Refining a Minibinder against a Nucleotidyl Transferase Domain

The target is a polymerase nucleotidyl transferase domain-containing protein from Campylobacterota, and the sequence used here may be one domain of it. Members of this family generally transfer a nucleotide onto another molecule.

Target sequence: MKDLFLLNTLKTLKPLLQKDGFIIDGVFGSYARDENTLQSDVDILYHLDDIFYSKYVGFTGFKKLDEIKKTISDSLGKKIDLAPKNNLSKTAQKYILSEVVYV

The binder is a 66-residue minibinder built from short helices. Its starting sequence was as follows.

Starting design: SEELKRRAAEIVLHLLLKYGEKAYEVFEDEETFDKILKKAIEIMERPDYEQEELEKLIEEEIKKNQ

Backbone model:
């Protein structure tokens, strides 16, 4: 992956979001493969830990996840897609984990 | 199990992102959210379930509130 702004931005966000239990795992898709265009969404692999579930019960968890998605998108100046590491299909798991660039 | 409950919560929260304002209108109600979560857990007890089953569950609930 050649986009250093993307990597450095996610590395900056990771400890901040970890305080809320949102763990950035890495980048996959076109940005990870260096096939991205100006129109490409940034595909981000994440998981939630016990801190998240203890802090954000029920629908409040959705509101927080939506807020985090917006925070990452605004910081990158790009649309993003989130993928939940702990709920990948077998097909998605195979291709995502083979190409992910961990942050 | 607690692991299944967490996985169900995670995937339900994730799927709600695709419905935007409709997710807020329908699922901010705690009873409605809890109902969907329980049904999602039941679906996910089958290891061969398809994510489309979860999407249909959410979409059907949204339709009931239109």
């Amino acid at each position: 992956m050649k986009d250093l702004f993307l990597l450095n931005t996610l590395k900056t966000l990771k400890p901040l979001l970890q305080k809320d239990g949102f763990i950035i795992d890495g980048v996959f898709g076109s940005y990870a493969r260096d096939e991205n265009t100006l129109q490409s969404d940034v595909d981000i692999l994440y998981h939630l830990d016990d801190i998240f579930y203890s802090k954000y019960v029920g629908f409040t968890g959705f509101k927080k996840l939506d807020e985090i998605k917006k925070t990452i998108s605004d910081s990158l100046g790009k649309k993003i897609d989130l993928a939940p590491k702990n709920n990948l299909s077998k097909t998605a798991q195979k291709y995502i984990l083979s190409e992910v660039v961990y942050v | 199990s607690e692991e299944l409950k967490r996985r169900a919560a995670e995937i339900v929260l994730h799927l709600l992102l695709k419905y935007g304002e409709k997710a807020y209108e329908v699922f901010e109600d705690e009873e409605t959210f809890d109902k969907i979560l329980k049904k999602a857990i039941e679906i996910m007890e089958r290891p061969d379930y398809e994510q489309e089953e979860l999407e249909k569950l959410i979409e059907e609930e949204i339709k009931k509130n239109q």

The site on the target combines a greasy surface with polar edges. Phe59, Gly61, Phe62, Leu65 and Asp66 lie on or beside one helix, with Gly58 in the loop before it. To one side are Asp50 and Tyr53, on another helix; to the other are the strand residues Tyr46, Leu48 and Pro84 and the loop residue Asn87. In the starting model, helix 1 of the binder ran across most of this surface. Its Arg6 formed a salt bridge with the target's Asp50, Glu10 hydrogen-bonded to Asn87, and Leu13, Leu16 and Leu17 covered Phe62. Helix 2 added Tyr24 and Phe27, and helix 3 added Phe33, all three touching Phe59.

All structures and outcomes described here are computer predictions, and no experiment stands behind them. Each mutant was compared with the running best, which was replaced only when a mutant surpassed it.

The first mutant carried one change, E28K, on helix 2 of the binder. It was expected to reduce affinity sharply, so the starting design remained the running best. Glu28 had rested against the target's Phe59, and Lys28 did the same. The change reversed the side chain's charge, but the contacts do not show why the predicted loss was so large.

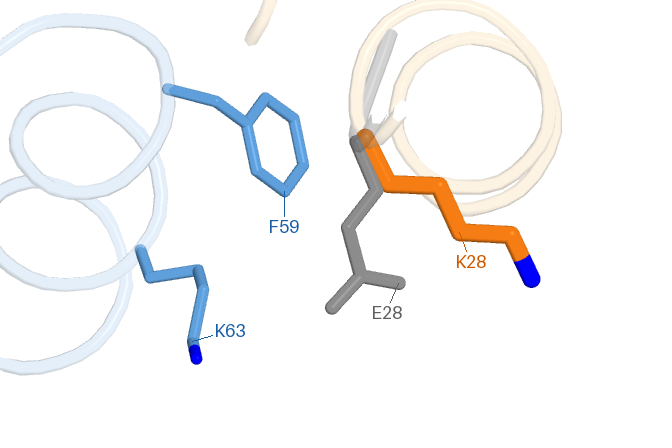
Close-up of E28K, with the old side chain in gray, the new one in orange and the target's Phe59 and Lys63 in blue. Here and below, any dashes link polar atoms that lie close in one sampled model; only those that persist from model to model count as bonds in the text.

The next change, F27G, was also on helix 2. The mutant underperformed the running best by a wide margin in silico and was dropped. Phe27 had laid its aromatic ring against the target's Phe59; Gly27, with no side chain, kept only marginal contact there. Nearby, Tyr24 lost its packing on Phe59 and Ala23 its packing on Phe62. The likely reason is the loss of a large hydrophobic group from a greasy part of the site.

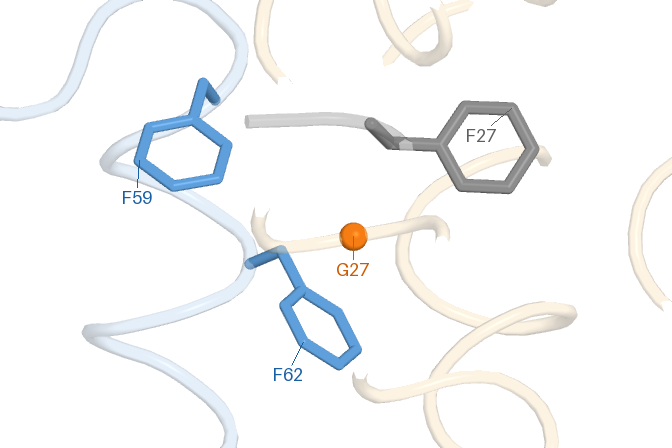
Close-up of F27G beside the target's Phe59 and Phe62.

E10V + L17I altered two helix 1 positions together. Computed binding went down heavily, and the running best stood. Glu10 had hydrogen-bonded to the target's Asn87 and packed on Pro84, while Leu17 had packed on Phe62, Leu65 and Asp66. The mutant had no reliably predicted placement, so its new contacts cannot be read. Valine cannot replace glutamate's side-chain hydrogen bond, which may have contributed, but the two changes were not separated.

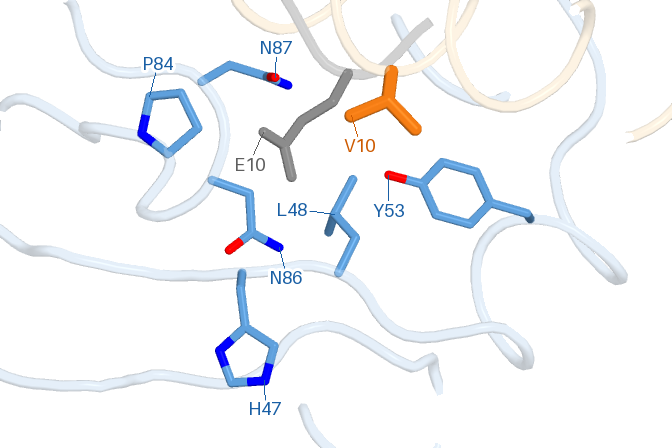
Close-up of E10V, with the target's His47, Leu48, Tyr53, Pro84, Asn86 and Asn87.

The following mutant combined L13Y + H14N + E28K + Q51N. It outperformed the running best in silico and took its place, so all four changes were carried forward. Leu13 had packed on the target's Gly61 and Phe62; Tyr13 kept those contacts and its side chain added a hydrogen bond to the backbone of Gly58. Asn14 kept His14's packing on Pro84 and gained a hydrogen bond to Tyr46. Lys28 still touched Phe59, and position 51 had no steady target contact before or after. The new polar contacts at 13 and 14 may explain the gain, though the credit cannot be divided. E28K, so costly alone, was at least tolerated in this company.

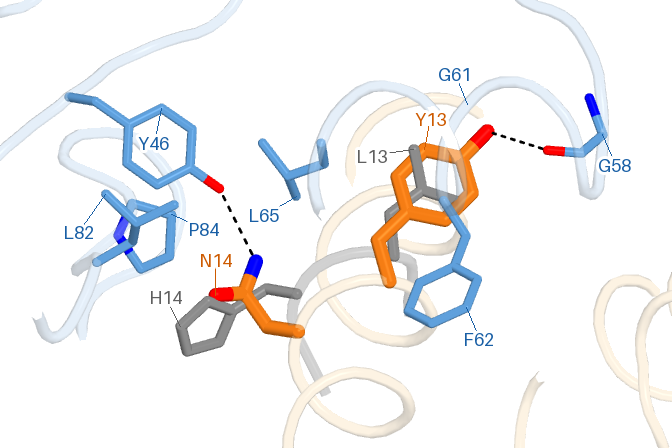
Close-up of L13Y and H14N, with the target's Tyr46, Gly58, Gly61, Phe62, Leu65, Leu82 and Pro84.

Y13K then changed the new tyrosine alone. The modelled interaction became far weaker, and Tyr13 stayed. It had packed on the target's Gly61 and Phe62 while hydrogen-bonding to the backbone of Gly58. No dependable pose was predicted for the lysine mutant, so what Lys13 would touch is unknown. A plausible reason for the loss is that lysine puts a charged, flexible chain where an aromatic ring had met a greasy surface.

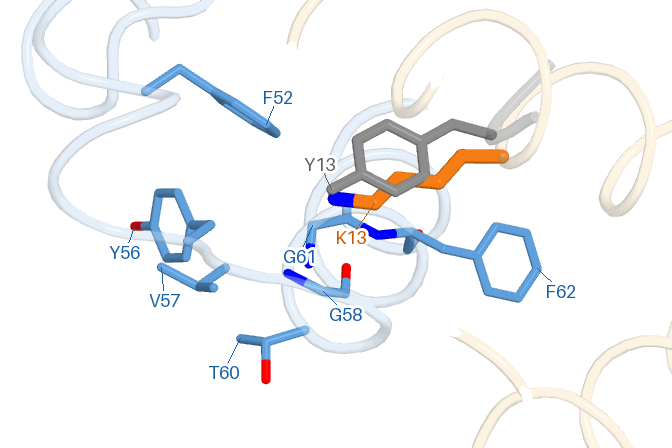
Close-up of Y13K laid onto the earlier design's pose, with the target's Phe52, Tyr56, Val57, Gly58, Thr60, Gly61 and Phe62.

R7P + E10I + Y24F + F33W spread four changes over three helices. The mutant was expected to reduce affinity greatly and was set aside. Arg7 had hydrogen-bonded to the target's Asn87 through both backbone and side chain; Pro7 barely met that residue. Ile10 packed on Tyr46, Leu48, Pro84 and Asn87 but lost Glu10's hydrogen bonds to Tyr46 and Asn87. Phe24 lost Tyr24's hydrogen bond to Asp66, while Trp33 kept Phe33's packing on Gly58 and Phe59. The shared theme is lost polar contact, a likely but unproven cause, and no single change can be blamed.

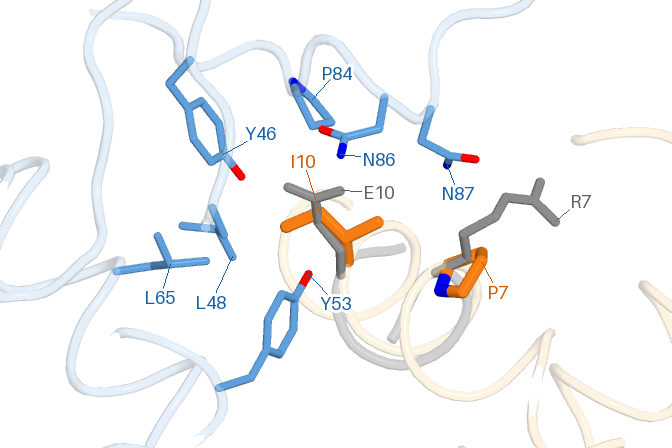
Close-up of E10I and R7P, with the target's Tyr46, Leu48, Tyr53, Leu65, Pro84, Asn86 and Asn87.

L17H tested position 17 on its own. Computed binding fell steeply, leaving the running best unchanged. Leu17 had packed on the target's Phe62, Leu65 and Asp66, whereas His17 reached only Phe62. Tyr24, on the neighboring helix, also lost its hydrogen bond to Asp66. Histidine is more polar than leucine, which probably suits this greasy contact less well.

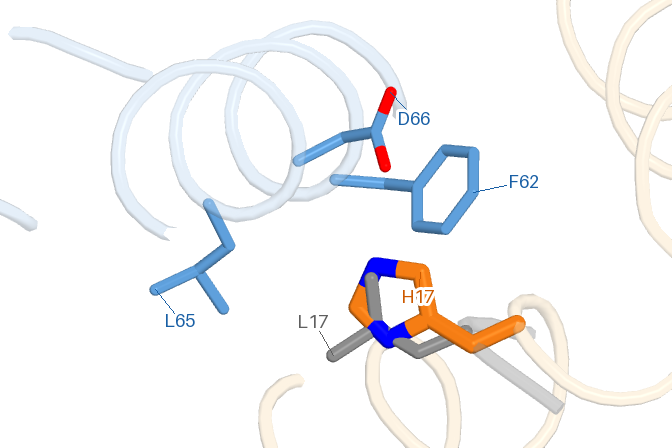
Close-up of L17H, with the target's Phe62, Leu65 and Asp66.

Y13V returned to the middle of helix 1. It fell far short of the running best in silico, and Tyr13 was retained. Without a trustworthy pose for the mutant, the fate of the tyrosine's contacts with the target's Gly58, Gly61 and Phe62 is uncertain. Valine is hydrophobic, but it is small and its side chain cannot form a hydrogen bond. That suggests greasiness alone does not replace what tyrosine supplied.

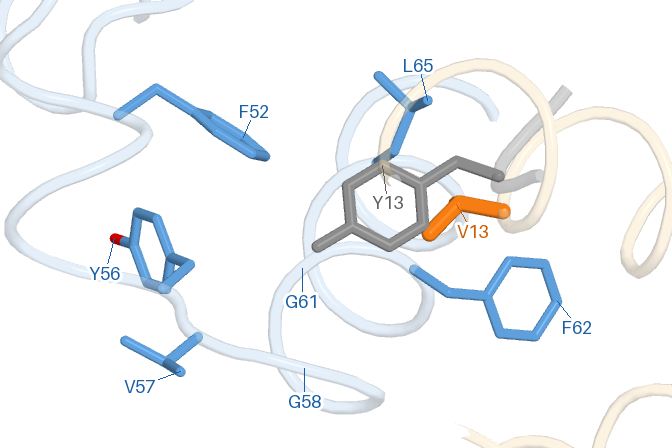
Close-up of Y13V laid onto the earlier design's pose, with the target's Phe52, Tyr56, Val57, Gly58, Gly61, Phe62 and Leu65.

Y13S + K28G shortened side chains on two helices. The modelled interaction got weaker, a plain loss, and neither change was kept. Ser13 still packed on the target's Phe62 but lost the contact with Gly61 and the hydrogen bond to Gly58's backbone. Gly28 hardly met Phe59, and elsewhere Arg6 lost its salt bridge with Asp50. Lost side-chain bulk is a reasonable explanation, but the pair leaves each change's share unknown.

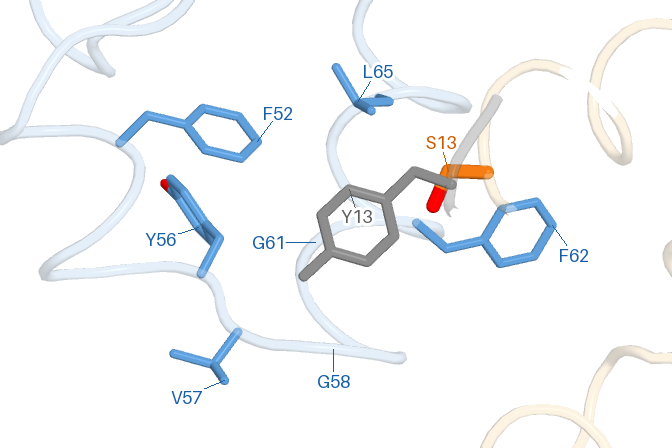
Close-up of Y13S, with the target's Phe52, Tyr56, Val57, Gly58, Gly61, Phe62 and Leu65.

R6M + L16F + Y24F + F27Y came next, two changes on each of the first two helices. Predicted affinity dropped drastically, so the running best held. Arg6 had formed a salt bridge with the target's Asp50, Leu16 had packed on Phe62, Tyr24 had hydrogen-bonded to Asp66, and Phe27 had packed on Phe59. The mutant's placement was too uncertain to say which contacts survived. Methionine has no charge with which to pair with Asp50, one possible contributor among four.

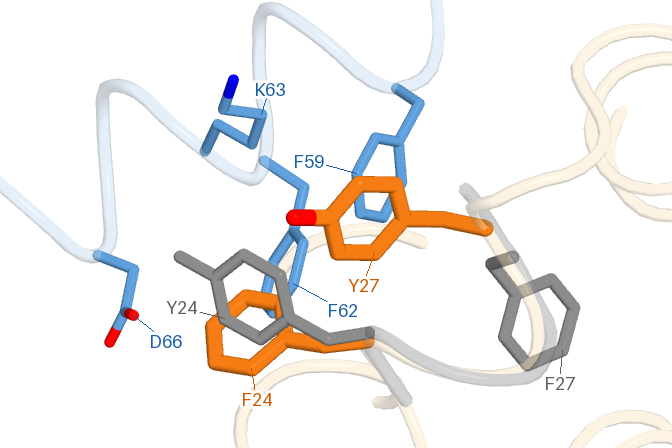
Close-up of Y24F and F27Y laid onto the earlier design's pose, with the target's Phe59, Phe62, Lys63 and Asp66.

R7L was a single change near the start of helix 1. The mutant underperformed the running best in silico, and Arg7 stayed. Leu7 preserved the backbone hydrogen bond to the target's Asn87 and still packed on it, but the arginine side chain's own hydrogen bond was gone. Leucine cannot make such a bond, which probably accounts for at least part of the loss.

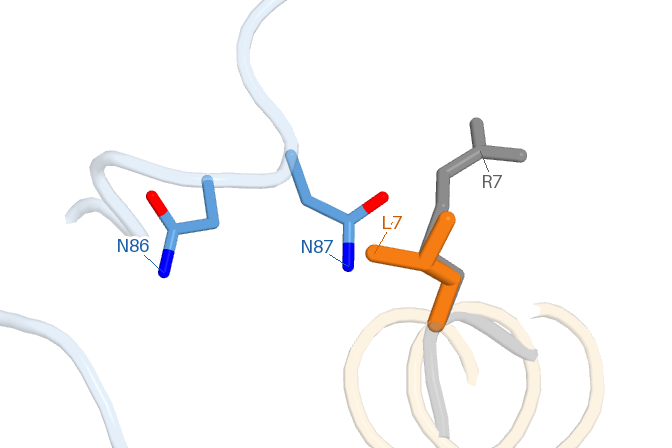
Close-up of R7L, with the target's Asn86 and Asn87.

R6K + I11L made two conservative changes on helix 1. Computed binding went up, and both entered the running best. Lys6 kept the positive charge, the salt bridge with the target's Asp50 and the packing on Tyr53, and its backbone now hydrogen-bonded to Tyr53. Leu11 packed on Asn87 as Ile11 had. Tyr13 also gained contact with Phe52 and Gly58, and Asn14 a hydrogen bond to Leu82's backbone, although Glu10 lost its bond to Tyr46. A small resettling of the helix may explain the gain, which cannot be assigned to either change.

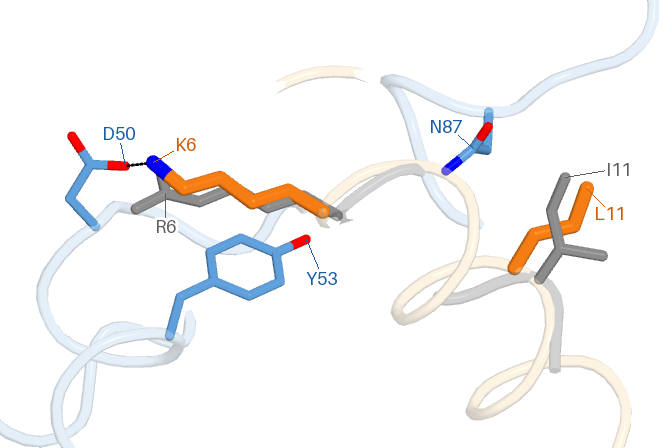
Close-up of R6K and I11L, with the target's Asp50, Tyr53 and Asn87.

A9L enlarged a small residue on the same helix. The mutant was expected to enhance affinity and became the running best. Ala9 had made no steady contact with the target; Leu9 packed on Tyr53. Glu10 also gained a side-chain hydrogen bond to the backbone of Leu48. The added hydrophobic surface against Tyr53 is the likeliest source of the improvement.

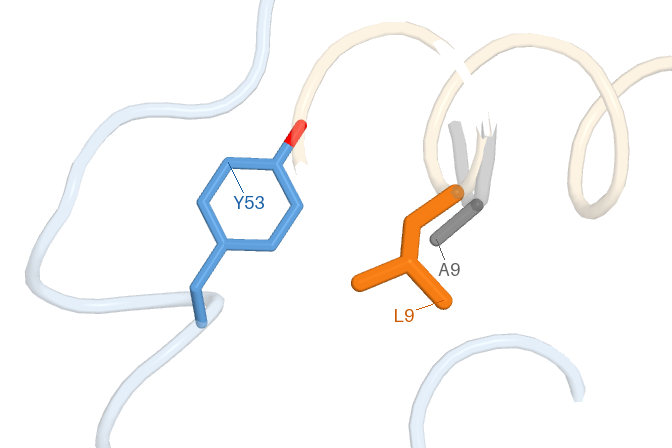
Close-up of A9L, with the target's Tyr53.

K6I + R7L + E10K + L17T changed four helix 1 residues at once. The modelled interaction was very much weaker, and all four were rejected. At stake were Lys6's salt bridge with the target's Asp50, Glu10's hydrogen bonds to Asn87 and the backbone of Leu48, and Leu17's packing on Phe62, Leu65, Asp66, Lys69 and Leu82. The model gave no firm pose from which to judge their fate. Isoleucine at position 6 does remove the charge facing Asp50, but the separate effects remain unknown.

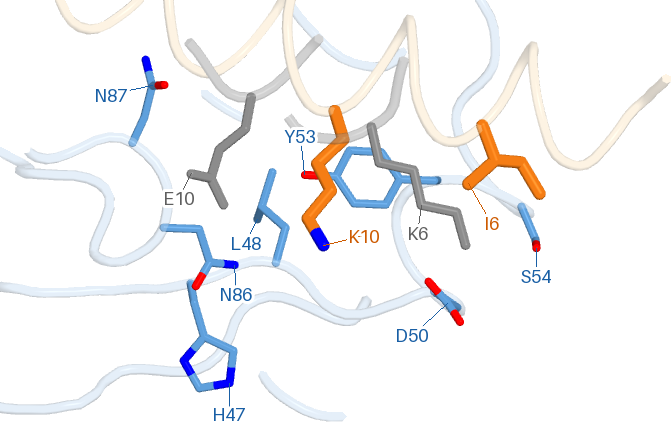
Close-up of E10K and K6I, with the target's His47, Leu48, Asp50, Tyr53, Ser54, Asn86 and Asn87.

L16M exchanged one flexible hydrophobic residue for another. Computed binding was essentially unchanged, so Leu16 was kept. Both side chains packed on the target's Phe62. Their similar size and greasiness offer a simple explanation for the tie.

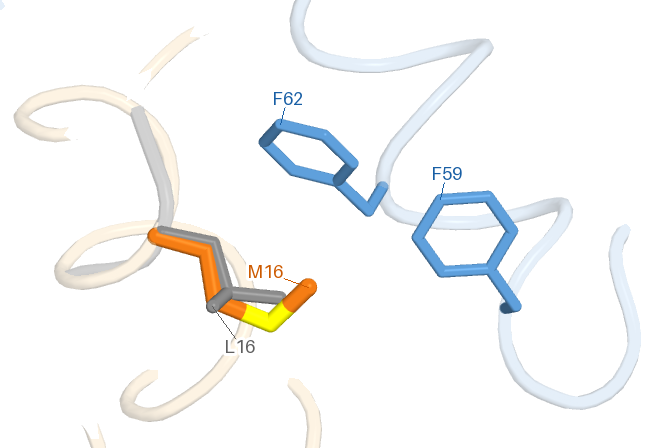
Close-up of L16M, with the target's Phe59 and Phe62.

R7E + F27Y paired a charge reversal on helix 1 with an added hydroxyl on helix 2. The mutant was predicted to bind far less well, and the running best remained. Yet Glu7 kept the backbone hydrogen bond to the target's Asn87, and Tyr27 still packed on Phe59. Leu17 lost its contact with Lys69, but these modest differences do not explain so large a fall.

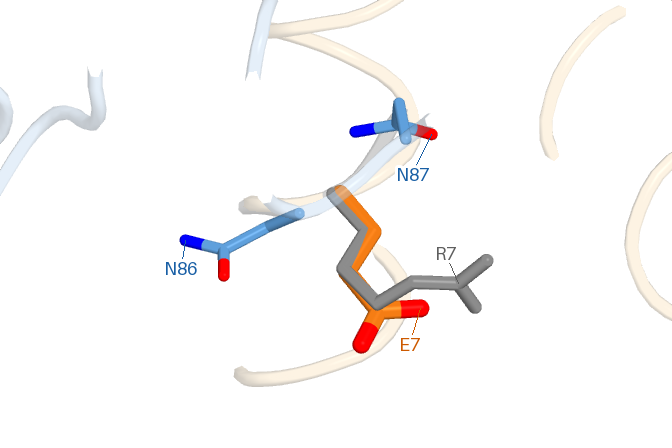
Close-up of R7E, with the target's Asn86 and Asn87.

L17M + F33W altered a helix 1 leucine and a helix 3 phenylalanine. In silico, the pair did worse than the running best, and neither was adopted. Met17 packed on the target's Leu65 and Leu82 but lost Leu17's contacts with Phe62, Asp66 and Lys69. Trp33 rested on Gly58 and Phe59, as Phe33 had. The poorer coverage at 17 may be responsible, though the changes were not tested apart.

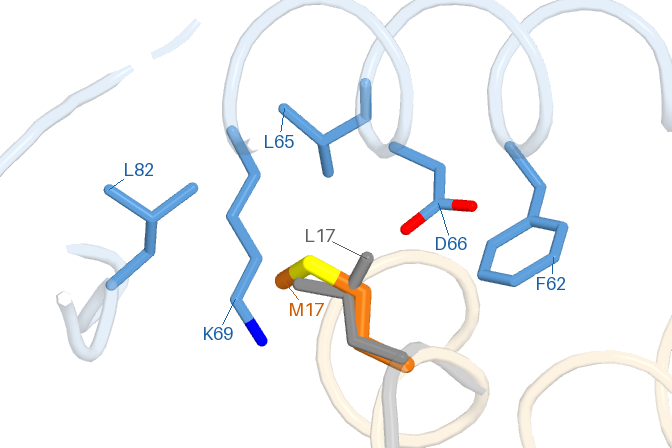
Close-up of L17M, with the target's Phe62, Leu65, Asp66, Lys69 and Leu82.

Y24E replaced an aromatic residue on helix 2 with an acidic one. The predicted affinity was about the same, and Tyr24 was retained. Glu24 still packed on the target's Phe59 but gave up contact with Phe62 and Lys63 and both the packing on and hydrogen bond to Asp66. The contacts alone would suggest a loss, so they do not explain this result.

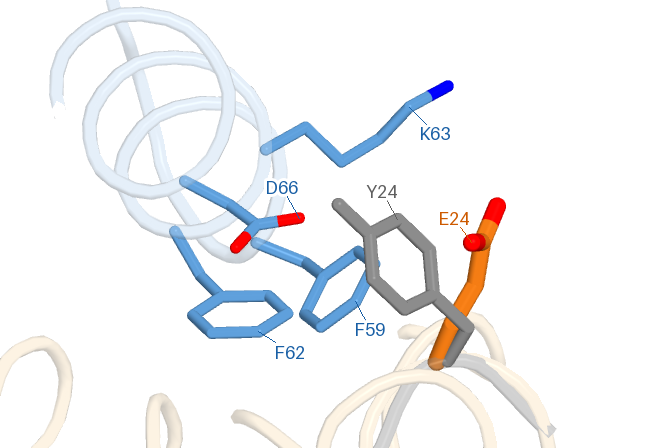
Close-up of Y24E, with the target's Phe59, Phe62, Lys63 and Asp66.

The overall best was therefore the design that had gained A9L, on top of R6K + I11L and the earlier L13Y + H14N + E28K + Q51N. Its predicted binding was far better than that of the starting design, and its interface was modelled with confidence.

Final design: SEELKKRALELVYNLLLKYGEKAYEVFKDEETFDKILKKAIEIMERPDYENEELEKLIEEEIKKNQ

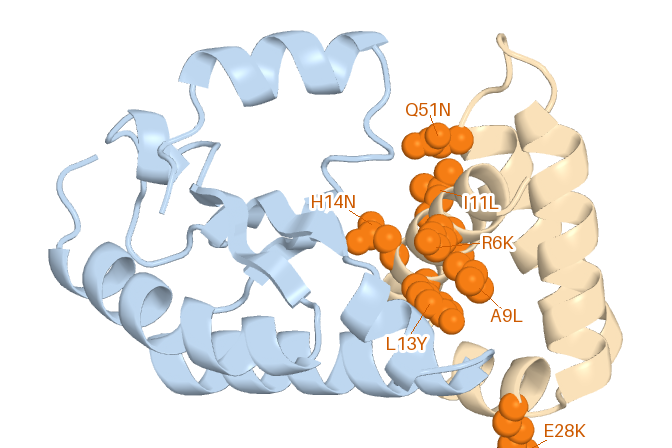
The whole final complex, with the target in pale blue, the binder in pale orange and the side chains that differ from the start as orange spheres.

What the predictions favor for this target is a helix that is greasy along its center and polar at chosen edges. The center is binder position 13, where tyrosine was favored: its ring covers the target's Phe52, Gly61 and Phe62 while its side chain hydrogen-bonds to the backbone of Gly58. Lysine and valine each did far worse there, and serine did worse alongside a second change. Position 17 favors leucine, which fits among Phe62, Leu65 and Leu82. Histidine was strongly disfavored, and isoleucine, threonine and methionine appeared only in losing combinations. Position 16 needs a hydrophobic side chain against Phe62, and leucine and methionine served equally well. Position 9 favors leucine over alanine because it can reach Tyr53.

Around that center, a positive charge at position 6 suits Asp50. Lysine arrived in a successful pair, while uncharged replacements failed only in company, so the evidence is suggestive. Arginine at position 7 was favored over leucine near Asn87. Glutamate at position 10 hydrogen-bonds to Asn87 and the backbone of Leu48; valine, isoleucine and lysine there all came with losses, though never alone. Asparagine at position 14 can hydrogen-bond to Tyr46 and the backbone of Leu82, but its own contribution was not isolated.

On helix 2, position 27 calls for a large aromatic side chain against Phe59. Glycine was sharply disfavored, and tyrosine was never tested by itself. Position 24 looks more forgiving, since glutamate matched tyrosine. Position 28 depends on its surroundings: lysine was harmful in the starting design yet acceptable within a better one. On helix 3, phenylalanine at position 33 covers Gly58 and Phe59, and tryptophan has shown no advantage. The predictions therefore advise against trimming the aromatic contacts, putting polar groups at position 17, or giving up the charge that faces Asp50.